Designing an antibody Fv against an ArsR family regulator

The target is an ArsR family transcriptional regulator from an unclassified Acidovorax: MTRAPALRKLLAVEPLYRDEIFEVMGGQRIHVLQAIDELKRSGDLDTPGGPKHFRCRYRLTPKGRARAFGSPA

We start from this Fv, with VH and VL each numbered sequentially: VH: QVHLVQSGSELKKPGASVKVSCKASGYTFTDRFMKWVRQAPGQGLEWMGWINTDTGKPAYAQGFTGRFVFSLDTSVDTAFLEISSLKTEDTGIYYCATDDDSDSEGGANLYLRLGVWGRGTLVTVSS VL: QSVLTQPPSASGTPGQSVNISCSGSSSDTGVMLGYWYQQLPGTAPKLLIYRIRRRPSGVPDRFSGSKSDTSASLAISGLRSEDEADYYCATTDISTLSLLFGGGTKLTVL

In silico complex, binder last:
Amino acid sequence: MTRAPALRKLLAVEPLYRDEIFEVMGGQRIHVLQAIDELKRSGDLDTPGGPKHFRCRYRLTPKGRARAFGSPA
Amino acid sequence: QVHLVQSGSELKKPGASVKVSCKASGYTFTDRFMKWVRQAPGQGLEWMGWINTDTGKPAYAQGFTGRFVFSLDTSVDTAFLEISSLKTEDTGIYYCATDDDSDSEGGANLYLRLGVWGRGTLVTVSS
Amino acid sequence: QSVLTQPPSASGTPGQSVNISCSGSSSDTGVMLGYWYQQLPGTAPKLLIYRIRRRPSGVPDRFSGSKSDTSASLAISGLRSEDEADYYCATTDISTLSLLFGGGTKLTVL
């Protein structure tokens, strides 16, 4: 089971720093990282690239927001 | 300065309807979801739900899916709560609230961080 | 659905520190705990703490938040008579994109 749908809904509430995502989501870090990567690959997640990712809030793209609010099931 | 100005107190009889307004100022109205919270006399805060101010699409908490309707008039930056078929247990203060994040993107995020509140509208339902 | 439990009351004397606890009924990862609201008598609620430990502008640093597992705590140091209020914790339910308030804690400053 991927955690990407849960992460999408979490970020629909508000953008979060990476450490906040880990703190809120809990569980194994590798599964949270996989969810982040999945949302990046699907175009749902926008984050500044490169070495400053830990200083920026992770934020849904317009596509990701539409998916979070448009598909209840 | 971000403000939410709510309509005045209402005194109603059971079976009537009421419409509470919440006029926003100091930000782009469609950028932030509007949220509604109820507080019965002497009781705690109770979540009612939200309305997406960009799309007009509401979501209601359980227990508020019937007689409660959220709506908007974006031409005057105002959100509304309508309660039909009023009951005495609907007596309480009804708050509108929104987020306080000045970096909000238009209708992008729900923000269950309620940093700006209206002062509340007291609705009294009494025979 | 998650349930947030707060003590119904708390008390302290001026200058003391108090903690107000807030616990969920579940360790579900679909819940984001760590929001606190102050309601002074006869007024609208005011946001004190968001995202566990962050303070909005204008909230003094004697209000602080923390979280462990399924619980959150609001700490108030240097207690003042004007801190006498109701305090509500809140969480998100991300499965429904909704908020849940705790039952509230009435803080009395003696």
């Amino acid at each position: 089971m991927t955690r990407a749908p849960a992460l999408r809904k979490l970020l629909a509430v508000e953008p979060l720093y990476r450490d906040e995502i880990f703190e809120v989501m809990g569980g194994q870090r590798i599964h949270v990282l996989q969810a982040i990567d999945e949302l990046k690959r699907s175009g749902d997640l926008d984050t500044p690239g490169g070495p400053k990712h830990f200083r920026c809030r992770y934020r849904l793209t317009p596509k990701g927001r539409a998916r979070a609010f448009g598909s209840p099931a | 300065q971000v403000h939410l100005v709510q309509s005045g107190s209402e005194l109603k009889k059971p079976g009537a309807s009421v419409k509470v307004s919440c006029k926003a100022s100091g930000y782009t109205f469609t950028d932030r979801f509007m949220k509604w919270v109820r507080q019965a006399p002497g009781q705690g805060l109770e979540w009612m739900g939200w309305i997406n101010t960009d799309t007009g699409k509401p979501a209601y908490a359980q227990g508020f899916t019937g007689r409660f309707v959220f709506s908007l008039d974006t031409s005057v930056d105002t959100a509304f709560l309508e309660i039909s078929s009023l009951k005495t247990e609907d007596t309480g203060i009804y708050y509108c609230a929104t987020d306080d994040d000045s970096d909000s993107e238009g209708g992008a995020n729900l923000y269950l961080r309620l940093g700006v509140w209206g002062r509340g509208t007291l609705v009294t339902v009494s025979s | 659905q998650s349930v947030l439990t707060q003590p119904p009351s708390a008390s302290g004397t001026p200058g003391q520190s108090v903690n107000i606890s807030c616990s969920g009924s579940s360790s579900d990862t679909g819940v984001m705990l760590g929001y606190w609201y102050q309601q002074l008598p006869g007024t609208a609620p005011k946001l004190l703490i968001y995202r566990i430990r962050r303070r909005p502008s204008g909230v003094p640093d004697r209000f602080s938040g923390s979280k462990s597992d399924t619980s959150a705590s609001l700490a108030i140091s240097g207690l003042r008579s004007e801190d006498e209020a109701d305090y509500y914790c809140a969480t998100t339910d991300i499965s429904t994109l909704s908020l849940l308030f705790g039952g509230g804690t009435k803080l009395t400053v003696l």

All structures and binding effects here are computed estimates that only experiments could confirm.

1. We begin with VL R51W, and predicted binding is essentially unchanged, so we keep the starting design. Arginine forms salt bridges with target E14 and E20, whereas tryptophan only packs against E14 and L16. Removing a positive charge near target R57 may offset the lost bridges.

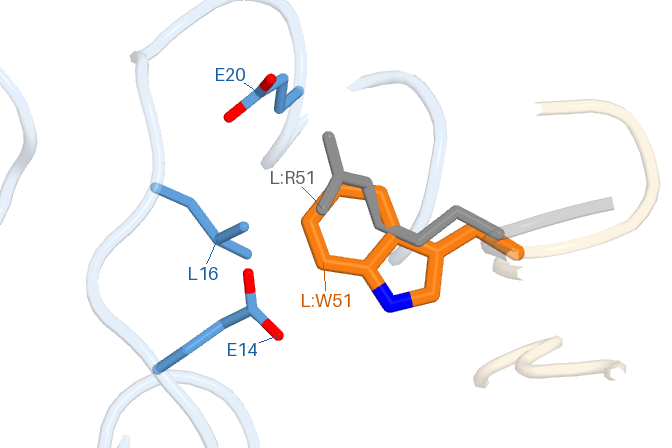
VL R51W beside target E14, L16 and E20, with the old side chain gray, the new one orange and target residues blue. Each close-up shows one of several predicted models, with close polar atoms joined by dashes; some don't hold up in repeat predictions, and the text doesn't count them.

2. VL M32F comes out ahead in the prediction and becomes the best design so far. Either side chain only grazes target V24. Elsewhere, VH L110 gains packing against target V13, while VL S95 loses a hydrogen bond to target K9. These contacts offer no clear explanation.

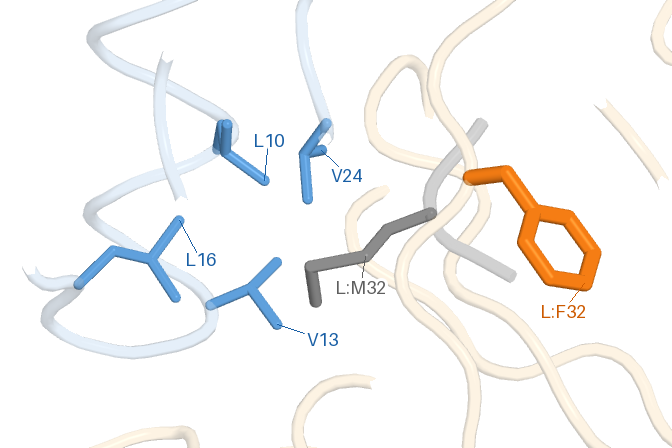
VL M32F with target L10, V13, L16 and V24.

3. With VH D101S/E105D, predicted binding is improved, and we carry both mutations forward. Serine gives up a salt bridge to target R57, while the shorter acid at 105 pairs with target R59, where glutamate had no lasting partner. VH R113 also no longer sits near the like-charged target R57. The charges may be better arranged, but we cannot credit either mutation alone.

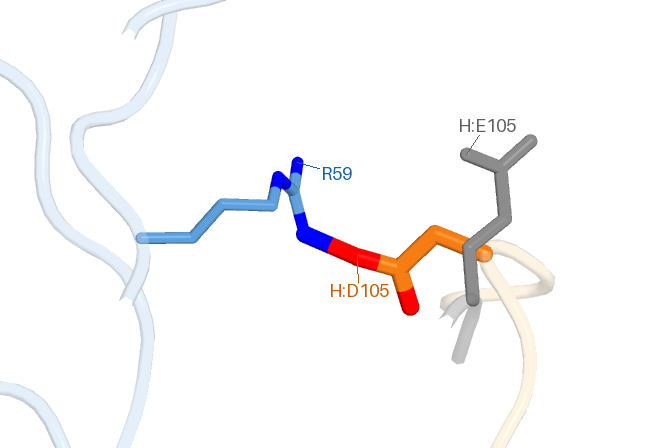
VH E105D with target R59.

4. Next is VL L33M, which improves predicted binding and joins the best design so far. Leucine touches target L10 and V24; methionine keeps these and also reaches V13 and L16. Its longer, flexible side chain probably fits this hydrophobic patch more fully.

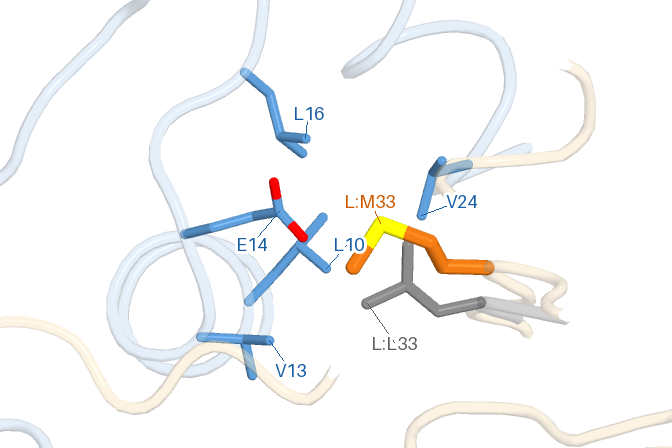
VL L33M among target L10, V13, E14, L16 and V24.

5. VL I94R comes out far behind in the prediction. Isoleucine rests against target A6 and L10. Arginine hydrogen-bonds to the A6 backbone and lies along K9 and L10, plausibly a poor setting for a positive charge. Farther away, VH W50 loses its packing against target F69.

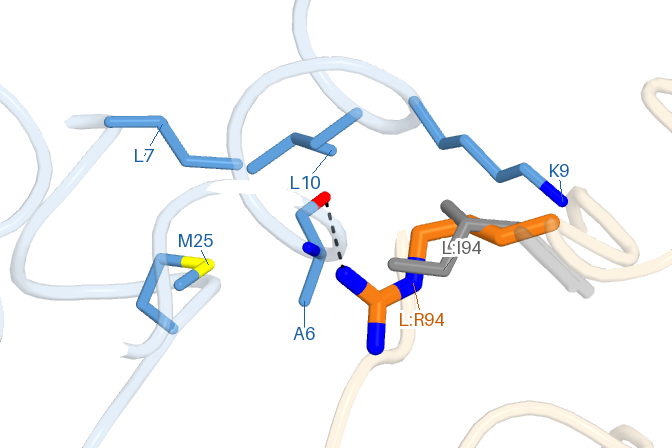
VL I94R with target A6, L7, K9, L10 and M25.

6. For VH R113Y, predicted binding is reduced. Tyrosine packs against target E14, which arginine only brushes, but it removes a positive charge near that acid. The cost may also lie elsewhere: VH K57 and L110 lose hydrogen bonds to the target backbone, and VH A108 stops packing against target R65.

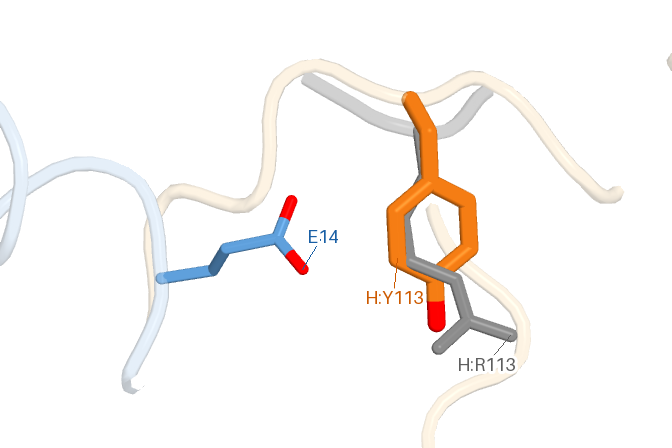
VH R113Y with target E14.

7. Combining VH N109V/VL V31I puts the variant behind in the prediction. VH 109 switches its packing from target E14 to R65, and neighbouring VH L110 loses its backbone hydrogen bond with target A12. VL 31 keeps target V24 and M25 but loses L10. This variant alone cannot tell us which mutation is responsible.

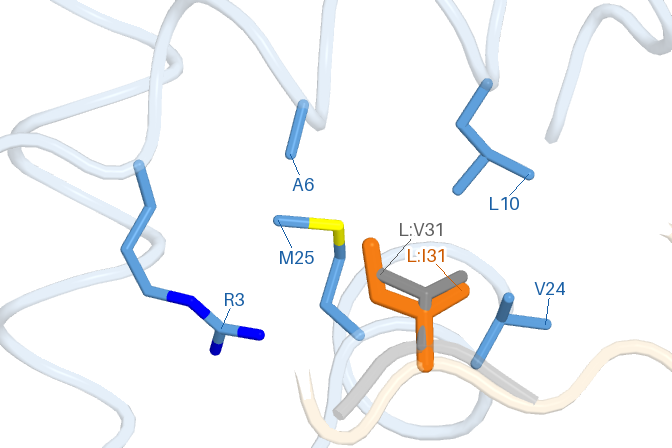
VL V31I with target R3, A6, L10, V24 and M25.

8. VL Y35N/R51F reduces predicted binding. Asparagine loses tyrosine's faint contact with target V13 and E14. Phenylalanine preserves packing against target E14, L16 and E20 but cannot form salt bridges. Since tryptophan is tolerated at VL 51, lost charge alone seems an unlikely explanation.

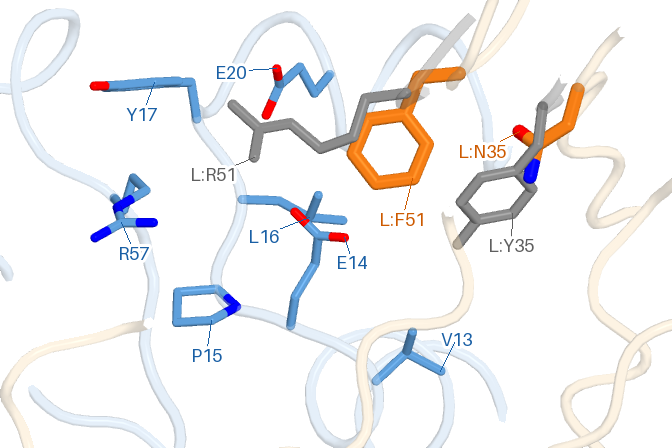
VL Y35N/R51F with target residues including V13, E14, L16, E20 and R57.

9. With VH L112F, the prediction is about level, and we keep leucine. Either residue sits against target V13, and the larger ring finds no new partner, so the extra bulk seems to add little.

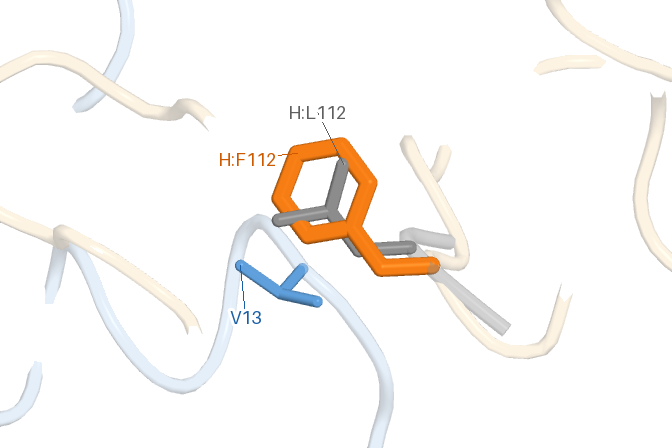
VH L112F with target V13.

10. Now take VH L110Y/VL M33V: predicted binding is sharply reduced. Tyrosine keeps target F69 and adds V13 and R65, but the backbone hydrogen bonds from VH 110 to target A12 and VH Y111 to target V13 disappear. Valine retains only target V24 from methionine's hydrophobic patch. Either loss could matter.

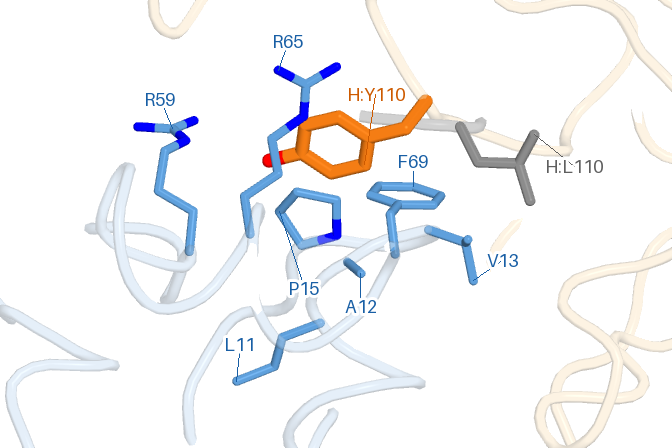
VH L110Y with target residues including A12, V13, R65 and F69.

11. VH L110W on its own falls far behind in the prediction. Tryptophan keeps target F69 and adds R65, yet the same backbone bonds to A12 and V13 are lost. As with tyrosine, VH L112 now bonds to target V13 instead, suggesting that a bulky ring shifts how CDR-H3 pairs with the target backbone.

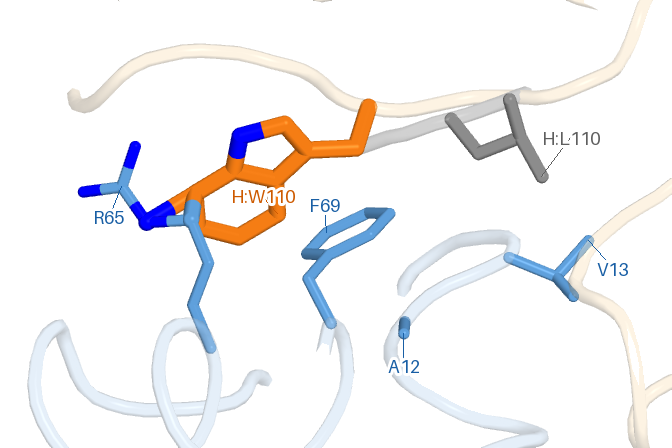
VH L110W with target A12, V13, R65 and F69.

12. Taken alone, VL V31I leaves predicted binding about the same, so valine stays. Isoleucine again holds target V24 and M25 while losing L10. That appears tolerable, which points to VH N109V, or the combination, as the cost in variant 7.

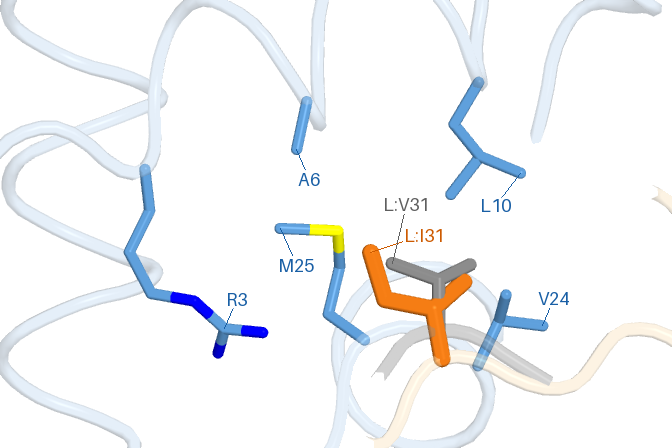
VL V31I alone, with target R3, A6, L10, V24 and M25.

13. The VL V31A/Y35N variant comes out behind in the prediction. Alanine keeps target V24 but no longer reaches L10 or M25, and asparagine makes no lasting contact. VL M33 also loses target V13. The smaller side chains probably loosen the packing, though we cannot separate their effects.

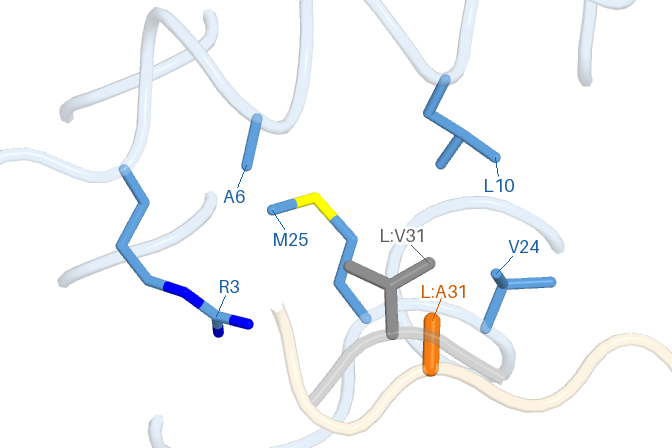
VL V31A with target R3, A6, L10, V24 and M25.

14. For VL S95N, predicted binding is effectively unchanged, and we retain serine. Serine skims target K9 and A73, and asparagine skims only K9, so this side chain probably contributes little.

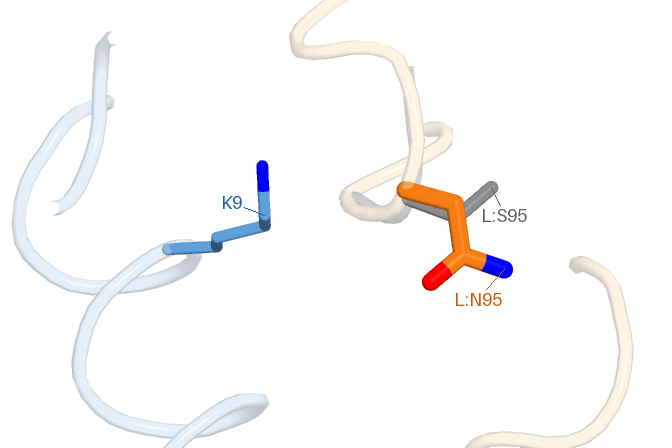
VL S95N with target K9.

15. With VH N109E/VL Y35N, predicted binding is reduced. VH 109 trades packing against target E14 for a salt bridge with R65, while VL 35 loses its light touch on target V13 and E14. Every variant containing VL Y35N trails, which suggests that tyrosine supports the interface, but that mutation is never tested alone.

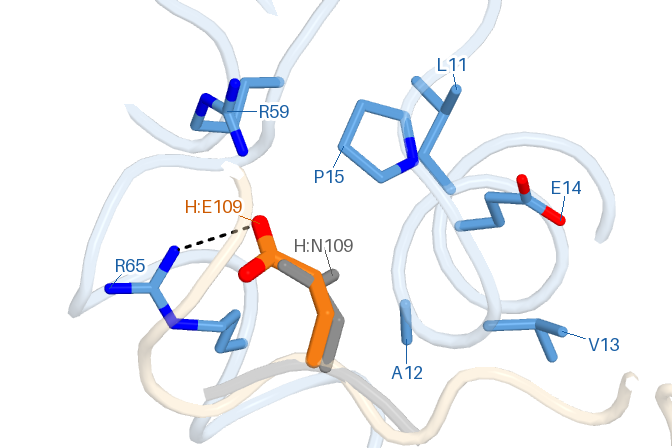
VH N109E with target residues including E14, R59 and R65.

16. VL S95Y comes out roughly even in the prediction and is not kept. Like serine, tyrosine only grazes target K9. The VH K57, A108 and L110 contacts lost in variant 6 vanish here too, so those losses alone need not explain a setback.

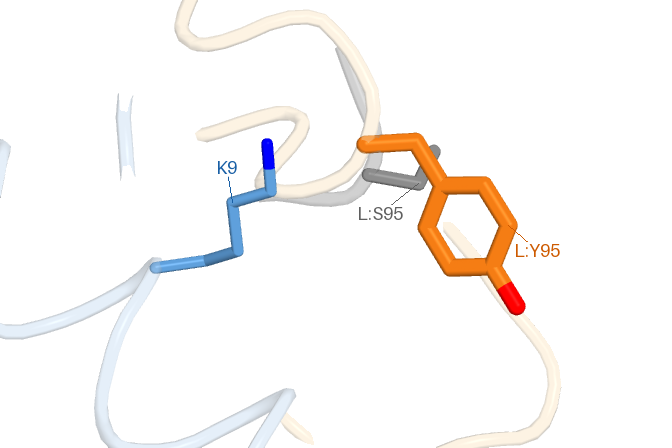
VL S95Y with target K9.

17. Pairing VL I94K/S95Y reduces predicted binding. Lysine keeps target A6 but loses L10, and tyrosine still only brushes K9. Because VL S95Y alone is neutral, lysine is the likelier cause, consistent with arginine's effect at this hydrophobic contact.

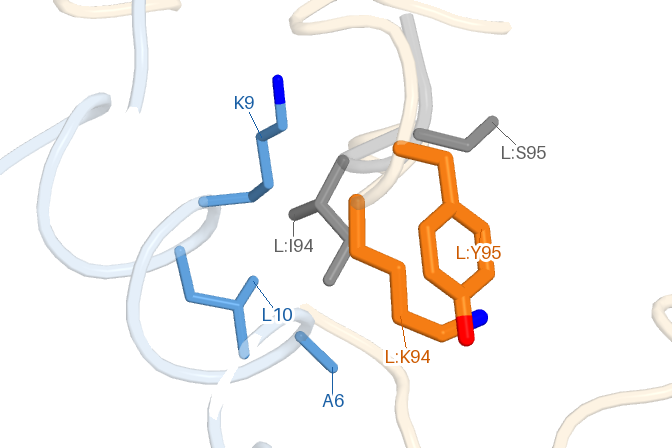
VL I94K/S95Y with target A6, K9 and L10.

The overall best is variant 4, carrying VH D101S/E105D and VL M32F/L33M. It comes out far ahead of the start in the prediction, with a confidently modelled interface.

Its sequence is: VH: QVHLVQSGSELKKPGASVKVSCKASGYTFTDRFMKWVRQAPGQGLEWMGWINTDTGKPAYAQGFTGRFVFSLDTSVDTAFLEISSLKTEDTGIYYCATDDSSDSDGGANLYLRLGVWGRGTLVTVSS VL: QSVLTQPPSASGTPGQSVNISCSGSSSDTGVFMGYWYQQLPGTAPKLLIYRIRRRPSGVPDRFSGSKSDTSASLAISGLRSEDEADYYCATTDISTLSLLFGGGTKLTVL

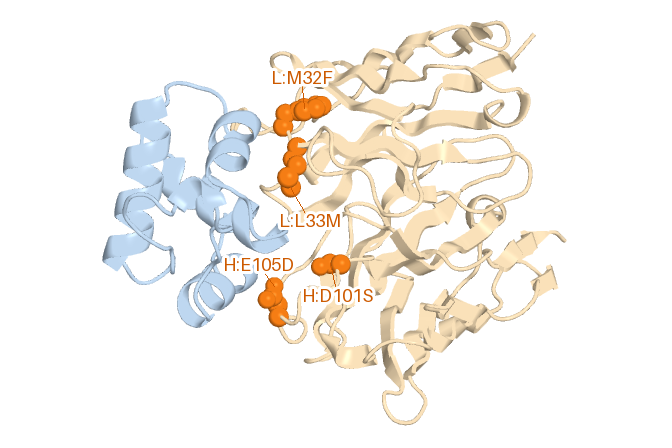
The whole final complex, with the target pale blue, the binder pale orange and side chains that differ from the start as orange spheres.

So what does this target want? The predictions favor well-fitted hydrophobic side chains. Methionine at VL 33 spans target L10, V13, L16 and V24, flanked by valine or isoleucine at VL 31 and isoleucine at VL 94. Phenylalanine is favored at VL 32, for unclear reasons. Leucine at VH 110 joins VH F33 and W50 around target F69, while VH L110 and Y111 pair with the target backbone at A12 and V13.

Around this core, the favored design matches charges. VH D103 and D105 meet target R57 and R59, and VL R51, R53 and R54 meet the acidic patch of target E14, E20 and E23. There is some freedom: VL 51 accepts tryptophan, VH 112 phenylalanine, and VL 95 asparagine or tyrosine, all without predicted gain.

The predictions argue against bulky aromatics at VH 110, positive charge at VL 94 and tyrosine at VH 113. More tentatively, because the evidence comes from paired mutations, they also discourage replacing VH N109 or shrinking VL 31, 33 or 35.